# Substitutions in a minibinder against MutS

## The starting design

The target was a sequence from the DNA mismatch repair protein MutS of Mycoplasmatota, possibly a single domain. The starting design, a 93-residue helical minibinder, had no reliably modelled position on it. All structures and binding effects described here were computed, not measured in a laboratory.

Target sequence: MPSLSKGVLMGFQIDLHGKDSIEATAVVENALFSLESSDLYDYVDIVVGNGQGIIRHVALEIIEEQNFSYDFPNPRQAMIRVYKK

Starting binder sequence: MRDDRELILYFVRTFFPFMVEDADRLLDLHPDIDAERLRSILEKQFERRYRYLLRRFDDDEEREIIRNLFRRFEREAMREVMEEFARRRRERD

In silico complex, binder last:
């Protein structure tokens, strides 16, 4: 059991489709809090709708302001993967 | 301002689903956890979130809104999780 757990990242996903900047701010901040306060997850995937550049920008500002590492696991789908510190 | 109050309400309302989801994952990973241990873990997580919100929103009116709404959602979330815990225990019999 321990050897099967090593190297496997556990994550969860949130979806910002249809949210305005106020809603997106709250959802992202709640997700980052859950990521850091729980021992269950190594990352969160944040899905942003295509053509929602403002919402994507809002999410990235929050991630960077709180000093999280992130990347883009699927550049054709607007997804931001944020890693637990 | 009205936008600030909407943000507070949205923060409080959205925290509940995240805590319930975390509890479901905890029950999947630790199917033999006892009720006292589960409740203790959740109470710590609720308290951490509560303290965070009180630091983020430091106006007296905002804090009063947070205190009233958070405790209501906490009670509802705890009830939902403990009902799911009891349901899972019955299914294991």
């Amino acid at each position: 059991m321990p050897s099967l757990s090593k190297g496997v990242l556990m994550g969860f996903q949130i979806d910002l489709h249809g949210k305005d900047s106020i809603e997106a701010t709250a959802v992202v901040e709640n997700a980052l809090f859950s990521l850091e306060s729980s021992d269950l997850y190594d990352y969160v995937d944040i899905v942003v709708g295509n053509g929602q550049g403002i919402i994507r920008h809002v999410a990235l500002e929050i991630i960077e302001e709180q000093n999280f590492s992130y990347d883009f696991p699927n550049p054709r789908q607007a997804m931001i993967r944020v890693y637990k510190k | 301002m009205r936008d600030d109050r909407e943000l507070i309400l949205y923060f409080v309302r959205t925290f509940f689903p995240f805590m319930v989801e975390d509890a479901d994952r905890l029950l999947d990973l630790h199917p033999d956890i006892d009720a006292e241990r589960l409740r203790s873990i959740l109470e710590k997580q609720f308290e951490r979130r509560y303290r965070y919100l009180l630091r983020r929103f430091d106006d007296d009116e905002e804090r009063e809104i947070i205190r009233n709404l958070f405790r209501r959602f906490e009670r509802e979330a705890m009830r939902e999780v403990m009902e799911e815990f009891a349901r899972r225990r019955r299914e294991r019999d």

Every substitution was made in the binder, on the best design so far, and was kept only where stated.

## Binder helices 1 and 2

The first mutant changed Thr14 to Val and Asp22 to Ser, both in helix 1, and its predicted binding was impaired. It gave up a hydroxyl at one site and a negative charge at the other. Neither design docked reliably, so contacts could not explain the decline.

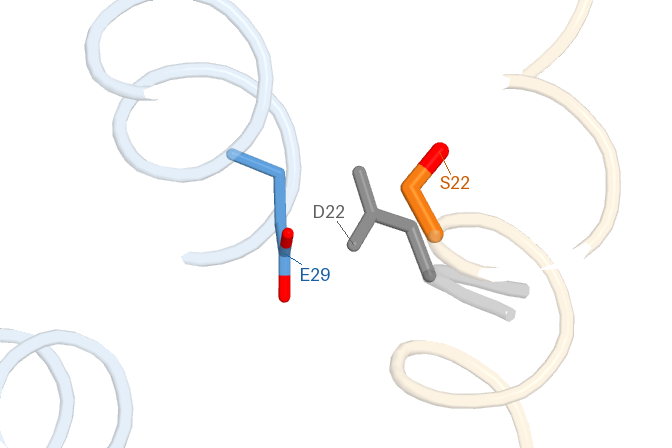
Asp22 to Ser near target Glu29, with the old binder laid onto the new pose; in close-ups the old side chain is gray, the new one orange and target residues blue. These views use one predicted model apiece and draw its polar contacts as dashes; only those that persist from model to model count as bonds in the text.

Changing Thr14 to Asn, together with Arg49 to Ile and Arg56 to Tyr in helix 2, weakened modelled binding. Helix 2 lost two positive charges, and the binder's placement remained uncertain.

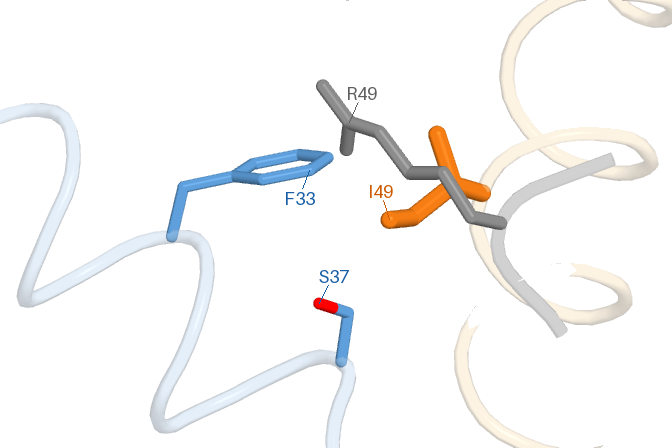
Arg49 to Ile near target Phe33 and Ser37, with the old binder laid onto the new pose.

With Leu7 to Glu, Phe18 to Lys and Leu29 to Phe, computed binding trailed that of the starting design. Two hydrophobic side chains in helix 1 became charged, which would hinder their burial, although no dependable pose supported this explanation.

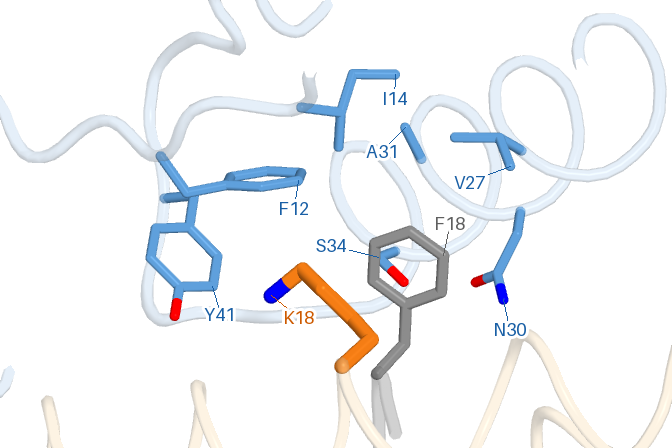
Phe18 to Lys among target Phe12, Ile14, Val27, Asn30 and Ala31.

Predicted affinity after Glu6 to Gln, Phe18 to Leu and Arg49 to Glu stood below that of the best design so far. Position 18 stayed hydrophobic and position 49 reversed its charge, but no defined interface emerged.

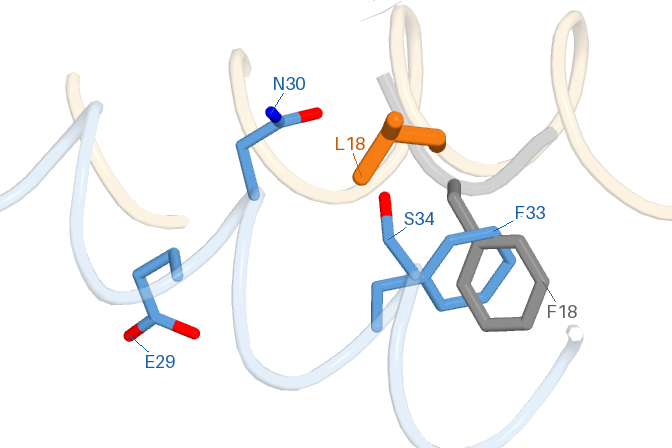
Phe18 to Leu near target Glu29, Asn30, Phe33 and Ser34, with the old binder laid onto the new pose.

Modelled engagement of the target waned in the mutant carrying Asp3 to Phe and Phe18 to Trp. The added aromatic bulk on helix 1 did not settle the binder in place.

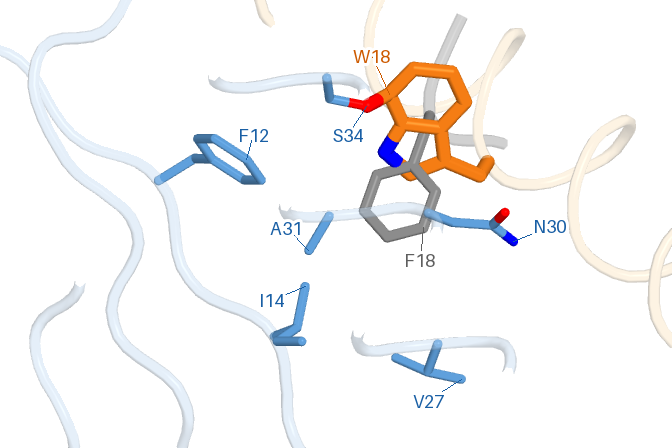
Phe18 to Trp among target Phe12, Ile14, Val27, Asn30 and Ala31.

The mutant with Asp3 to Leu, Leu7 to Ile and Asp22 to Lys had a lower estimated affinity than the starting design. Helix 1 became more positive, and the docking again was too uncertain to interpret.

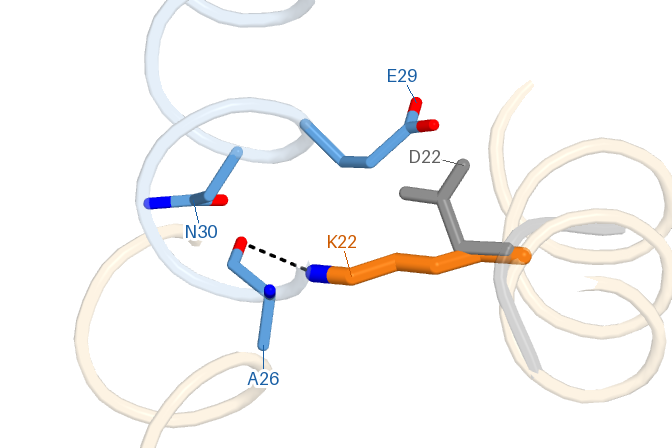
Asp22 to Lys near target Ala26, Glu29 and Asn30, with the old binder laid onto the new pose.

Predicted binding was impaired by Arg49 to Lys with Arg56 to Tyr. Position 49 kept its charge while position 56 became aromatic, and there were still no trustworthy contacts to compare.

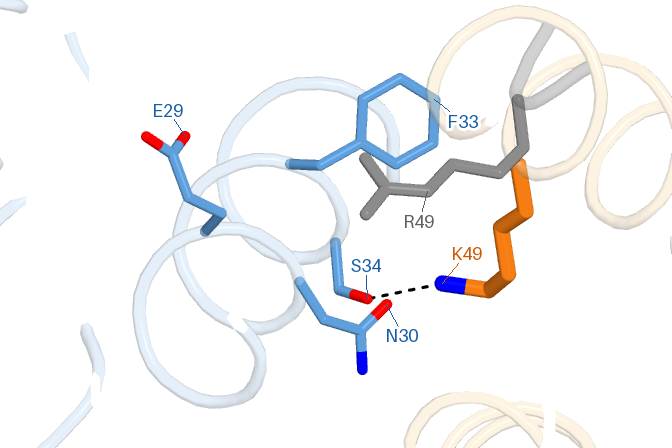
Arg49 to Lys near target Glu29, Asn30, Phe33 and Ser34.

Combining Tyr10 to Ala, Arg48 to Glu and Arg49 to Trp greatly strengthened predicted binding, and this mutant became the best design so far. The binder now took up a defined position. Its Glu48 and Trp49 lay against target Phe33, and Trp49 hydrogen-bonded to target Asn30, consistent with an indole offering both a flat surface and a donor. Binder Ala10 only grazed target Ile22 and Ala26. Removing the bulky tyrosine may have let helix 1 approach, but the effects of the three substitutions could not be separated.

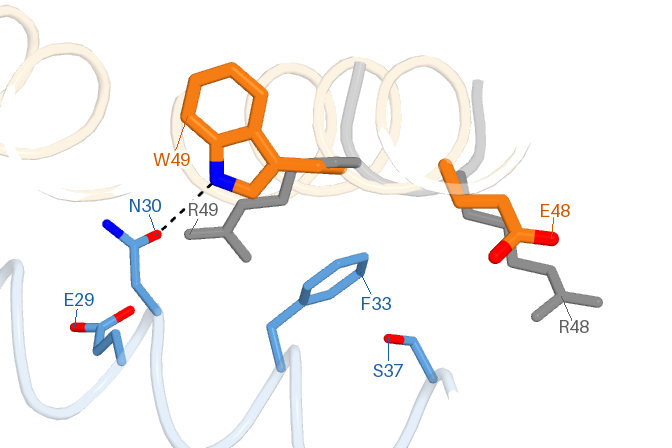
Arg49 to Trp and Arg48 to Glu beside target Glu29, Asn30, Phe33 and Ser37.

## Around target Glu29 and Asn30

With Glu6 to Ile, Phe11 to Met and Arg56 to Asn, computed binding fell far behind that of the best design so far, and the defined pose disappeared. Binder Glu6 had rested on target Ile22, despite the like charge of target Asp20 nearby. Binder Phe11 had covered target Ala26, Glu29 and Asn30, with a backbone hydrogen bond to the last, and binder Arg56 had formed a salt bridge with target Glu29. A flexible methionine may have replaced the flat ring poorly, though any of these changes could have contributed.

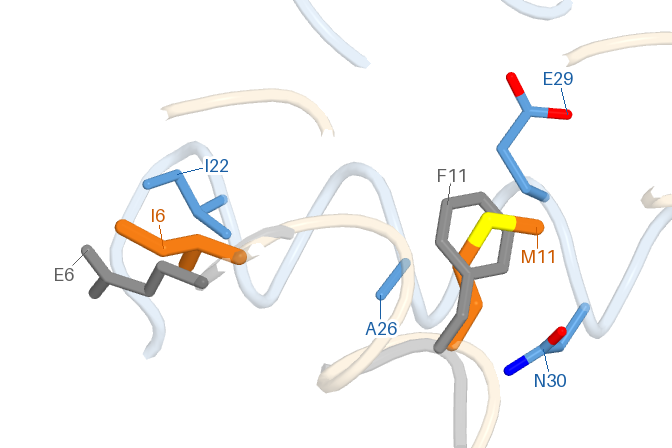
Phe11 to Met and Glu6 to Ile beside target Ile22, Ala26, Glu29 and Asn30.

Predicted affinity after Glu6 to Gly, Leu29 to Met and Arg56 to Glu stood far below that of the best design so far. Again the binder could not be placed reliably. Glycine removed the side chain facing target Ile22 and tends to destabilize helices, while binder Leu29 had leaned on target Leu4. Binder Glu56 put a negative charge where arginine had paired with target Glu29, making repulsion a plausible contributor.

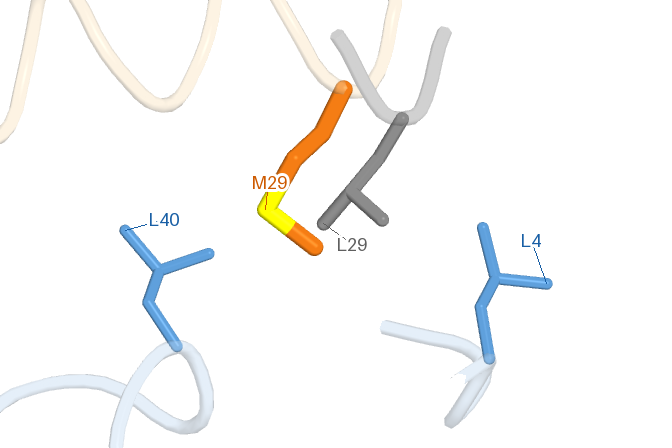
Leu29 to Met near target Leu4 and Leu40, with the mutant laid onto the earlier design's pose.

Modelled engagement intensified with Thr14 to Ser, Phe18 to Ile and Leu26 to Arg, and all three were carried forward. Binder Ser14 preserved threonine's contact with target Val27 and its hydrogen bond to target Asn30. Binder Ile18 kept to target Asn30 and Ala31, whereas phenylalanine had also reached target Phe12, Ile14 and Val27. Binder Arg26 retained leucine's packing on target Leu40 and added a hydrogen bond to target Ser38 and a salt bridge with target Asp39. Its long, positively tipped chain appeared well suited to this partly hydrophobic, partly acidic loop, although it was not tested alone.

Nearby, binder Asp22 exchanged its contacts with target Leu40 and Tyr41 for a hydrogen bond to target Ser38. Binder Arg25 gained a hydrogen bond to the backbone of target Gly11, and binder Leu29 met target Met10.

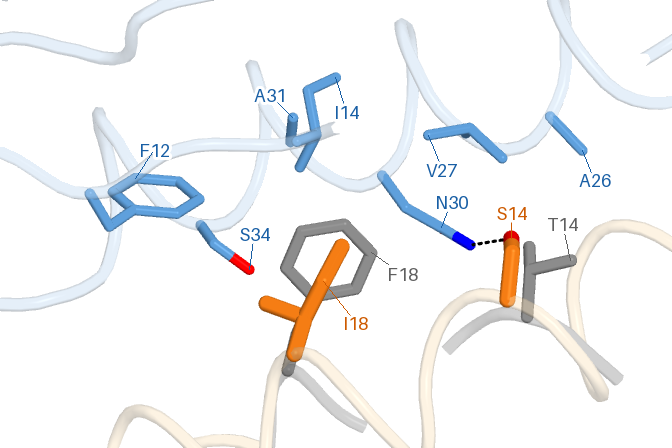
Phe18 to Ile and Thr14 to Ser among target Phe12, Ile14, Val27, Asn30 and Ala31.

The mutant with Asp3 to Lys, Arg13 to Ser and Trp49 to Arg had a much lower estimated affinity than the best design so far. Positions 3 and 13 made no lasting contact before or after. Binder Arg49 stayed on target Phe33 but hydrogen-bonded to target Ser34 instead of Asn30. Binder Ile18 gained target Phe12, while binder Asp22 and Arg26 lost their bonds to target Ser38. The interface appeared to have shifted, but the contacts did not show which substitution was responsible.

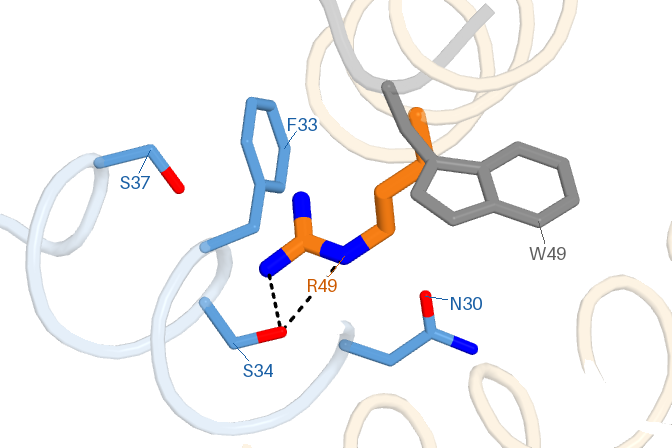
Trp49 to Arg beside target Asn30, Phe33, Ser34 and Ser37.

## Along the length of helix 1

Predicted binding was essentially unchanged by Arg5 to Gln with Arg25 to Ala, so neither was kept. Position 5 had no steady partner in either form. Binder Arg25 had bonded to the backbone of target Gly11 and lain on target Leu40, whereas alanine merely brushed target Leu40 and Tyr41. Binder Leu29 also left target Met10. These contacts therefore seemed dispensable.

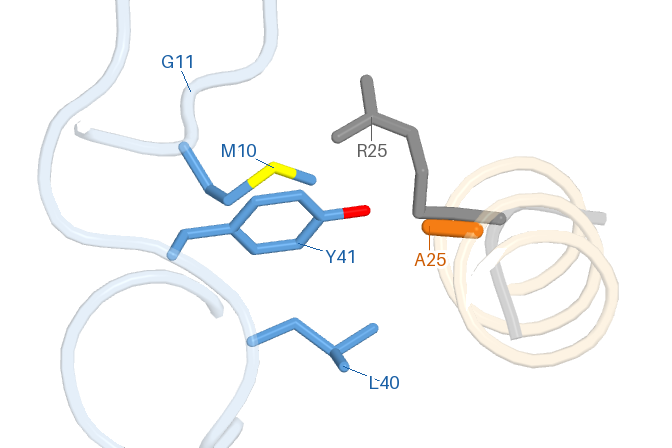
Arg25 to Ala beside target Met10, Gly11, Leu40 and Tyr41.

Changing Arg2 to Glu, Glu6 to Arg and Arg56 to Leu left modelled binding about as it was. Binder position 2, in a loop, lost a faint contact with target Ile22. Binder Arg6 replaced a like-charge pairing with a salt bridge to target Asp20, while binder Leu56 gave up the bridge to target Glu29. Packing shifted elsewhere, and hydrogen bonds from binder Arg26 to target Ser38 and from binder Trp49 to target Asn30 disappeared. Gains and losses may have cancelled, but the bridge at position 56 was evidently not essential in this combination.

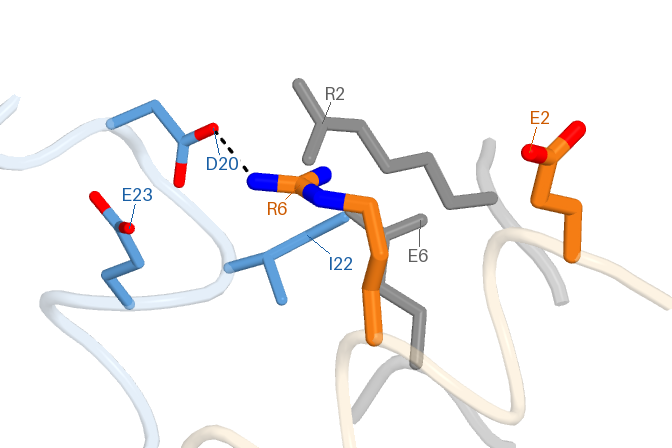
Glu6 to Arg and Arg2 to Glu near target Asp20, Ile22 and Glu23.

With Arg13 to Ser, Ile18 to His and Leu29 to Phe, computed binding trailed that of the best design so far by a wide margin. Binder His18 left target Asn30 and Ala31 for target Phe12 and Ser34, hydrogen-bonding to the serine. Binder Phe29 met target Leu40 instead of Met10. Binder Asp22 and Arg25 gained bonds to target Tyr41, but binder Phe11 and Trp49 lost theirs to target Asn30, and Arg25 released target Gly11. A polar ring at position 18 may have displaced the helix. However, Arg13 to Ser had now featured in two large declines, so an indirect effect from this noncontacting site remained possible.

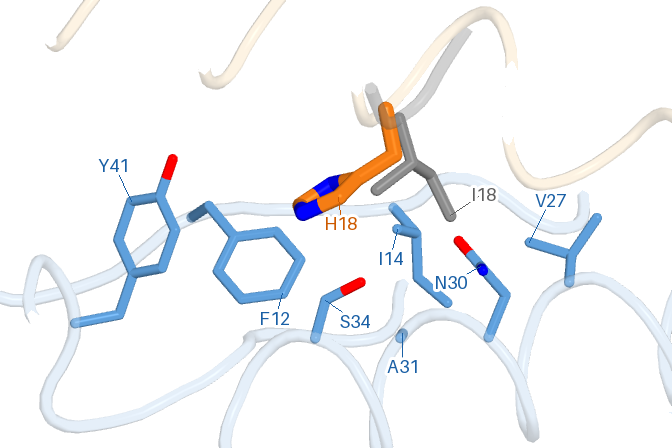
Ile18 to His among target Phe12, Asn30, Ala31 and Ser34.

## Target Phe33 and the neighbouring loop

Predicted affinity after Gln45 to Ile and Trp49 to Arg stood above that of the best design so far, and both were kept. Binder Gln45 had only skimmed target Phe33, Ser37 and Ser38, whereas isoleucine packed against Phe33 and Ser37. Binder Tyr52 lost contact with that phenylalanine. Binder Arg49, the original residue restored, this time preserved both the hydrogen bond to target Asn30 and the packing on target Phe33. Arginine was thus compatible with the site, and the hydrophobic fit of Ile45 offered a likely, though unisolated, reason for the gain.

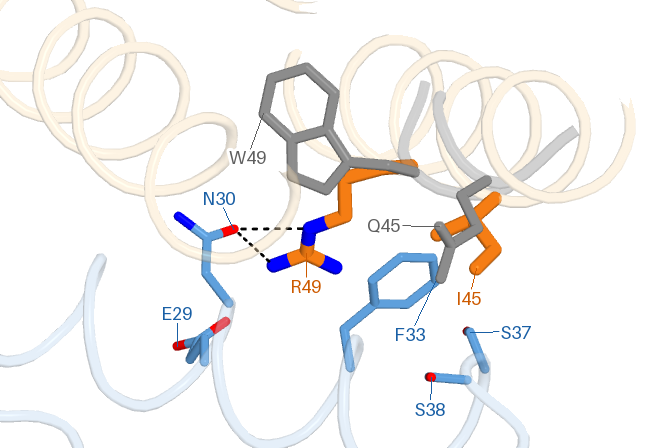
Trp49 to Arg and Gln45 to Ile beside target Asn30, Phe33, Ser37 and Ser38.

Modelled engagement waned sharply with Phe15 to Leu, Arg25 to Lys and Asp28 to Phe. Binder Phe15 had lain across target Asn30 and Phe33, but leucine scarcely reached Asn30. Binder Lys25 kept target Met10 and Tyr41 while losing Gly11 and Leu40, and position 28 had no steady partner in either form. Despite new contacts from helix 2, binder Ile18 left target Ala31, and binder Asp22 and Arg26 released target Ser38. Since alanine had been tolerated at position 25, the loss of the ring at position 15 seemed the likelier cause.

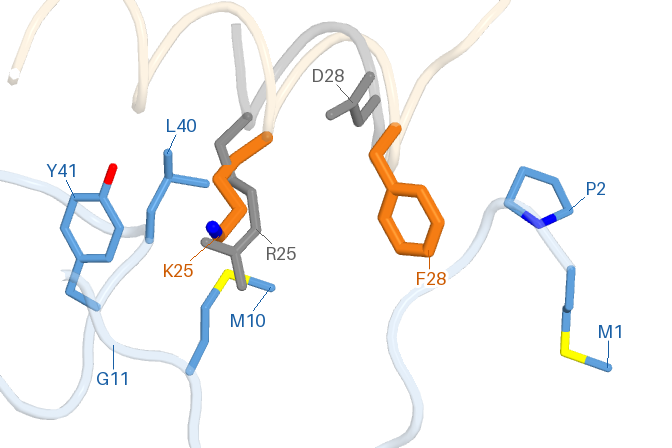
Arg25 to Lys and Asp28 to Phe near target Met10, Gly11, Leu40 and Tyr41.

## The final design and the target's preferences

The best design overall carried Tyr10 to Ala, Thr14 to Ser, Phe18 to Ile, Leu26 to Arg, Gln45 to Ile and Arg48 to Glu. It had a confidently modelled interface and far better predicted binding than the starting design.

Final binder sequence: MRDDRELILAFVRSFFPIMVEDADRRLDLHPDIDAERLRSILEKIFEERYRYLLRRFDDDEEREIIRNLFRRFEREAMREVMEEFARRRRERD

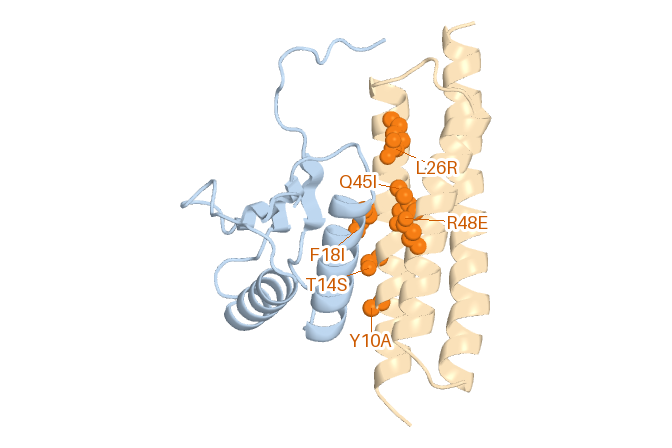
The final complex, with the target pale blue, the binder pale orange and side chains that differ from the start shown as orange spheres.

The predictions favored a binder that covered the target helix around Asn30 and Phe33 with two helices of its own. On binder helix 1, this meant aromatic rings at positions 11 and 15, a small hydroxyl-bearing residue at 14 to bond with target Asn30, and a hydrophobic residue such as isoleucine at 18. A small residue at 10 and arginine at 26, facing the target's Ser38 to Leu40 loop, accompanied gains. On binder helix 2, the predictions favored isoleucine at 45 and glutamate at 48 against target Phe33, and a side chain at 49 able both to pack and to donate a hydrogen bond, such as arginine or tryptophan.

Binder Arg25 appeared optional, and Arg56 was replaceable in a mutant that gained a salt bridge elsewhere. Because substitutions always came in groups, individual preferences remained inferences. With that caveat, the predictions argued against removing the rings at binder positions 11 and 15, placing histidine at 18 or serine at 13, or setting a negative charge at 56 opposite target Glu29.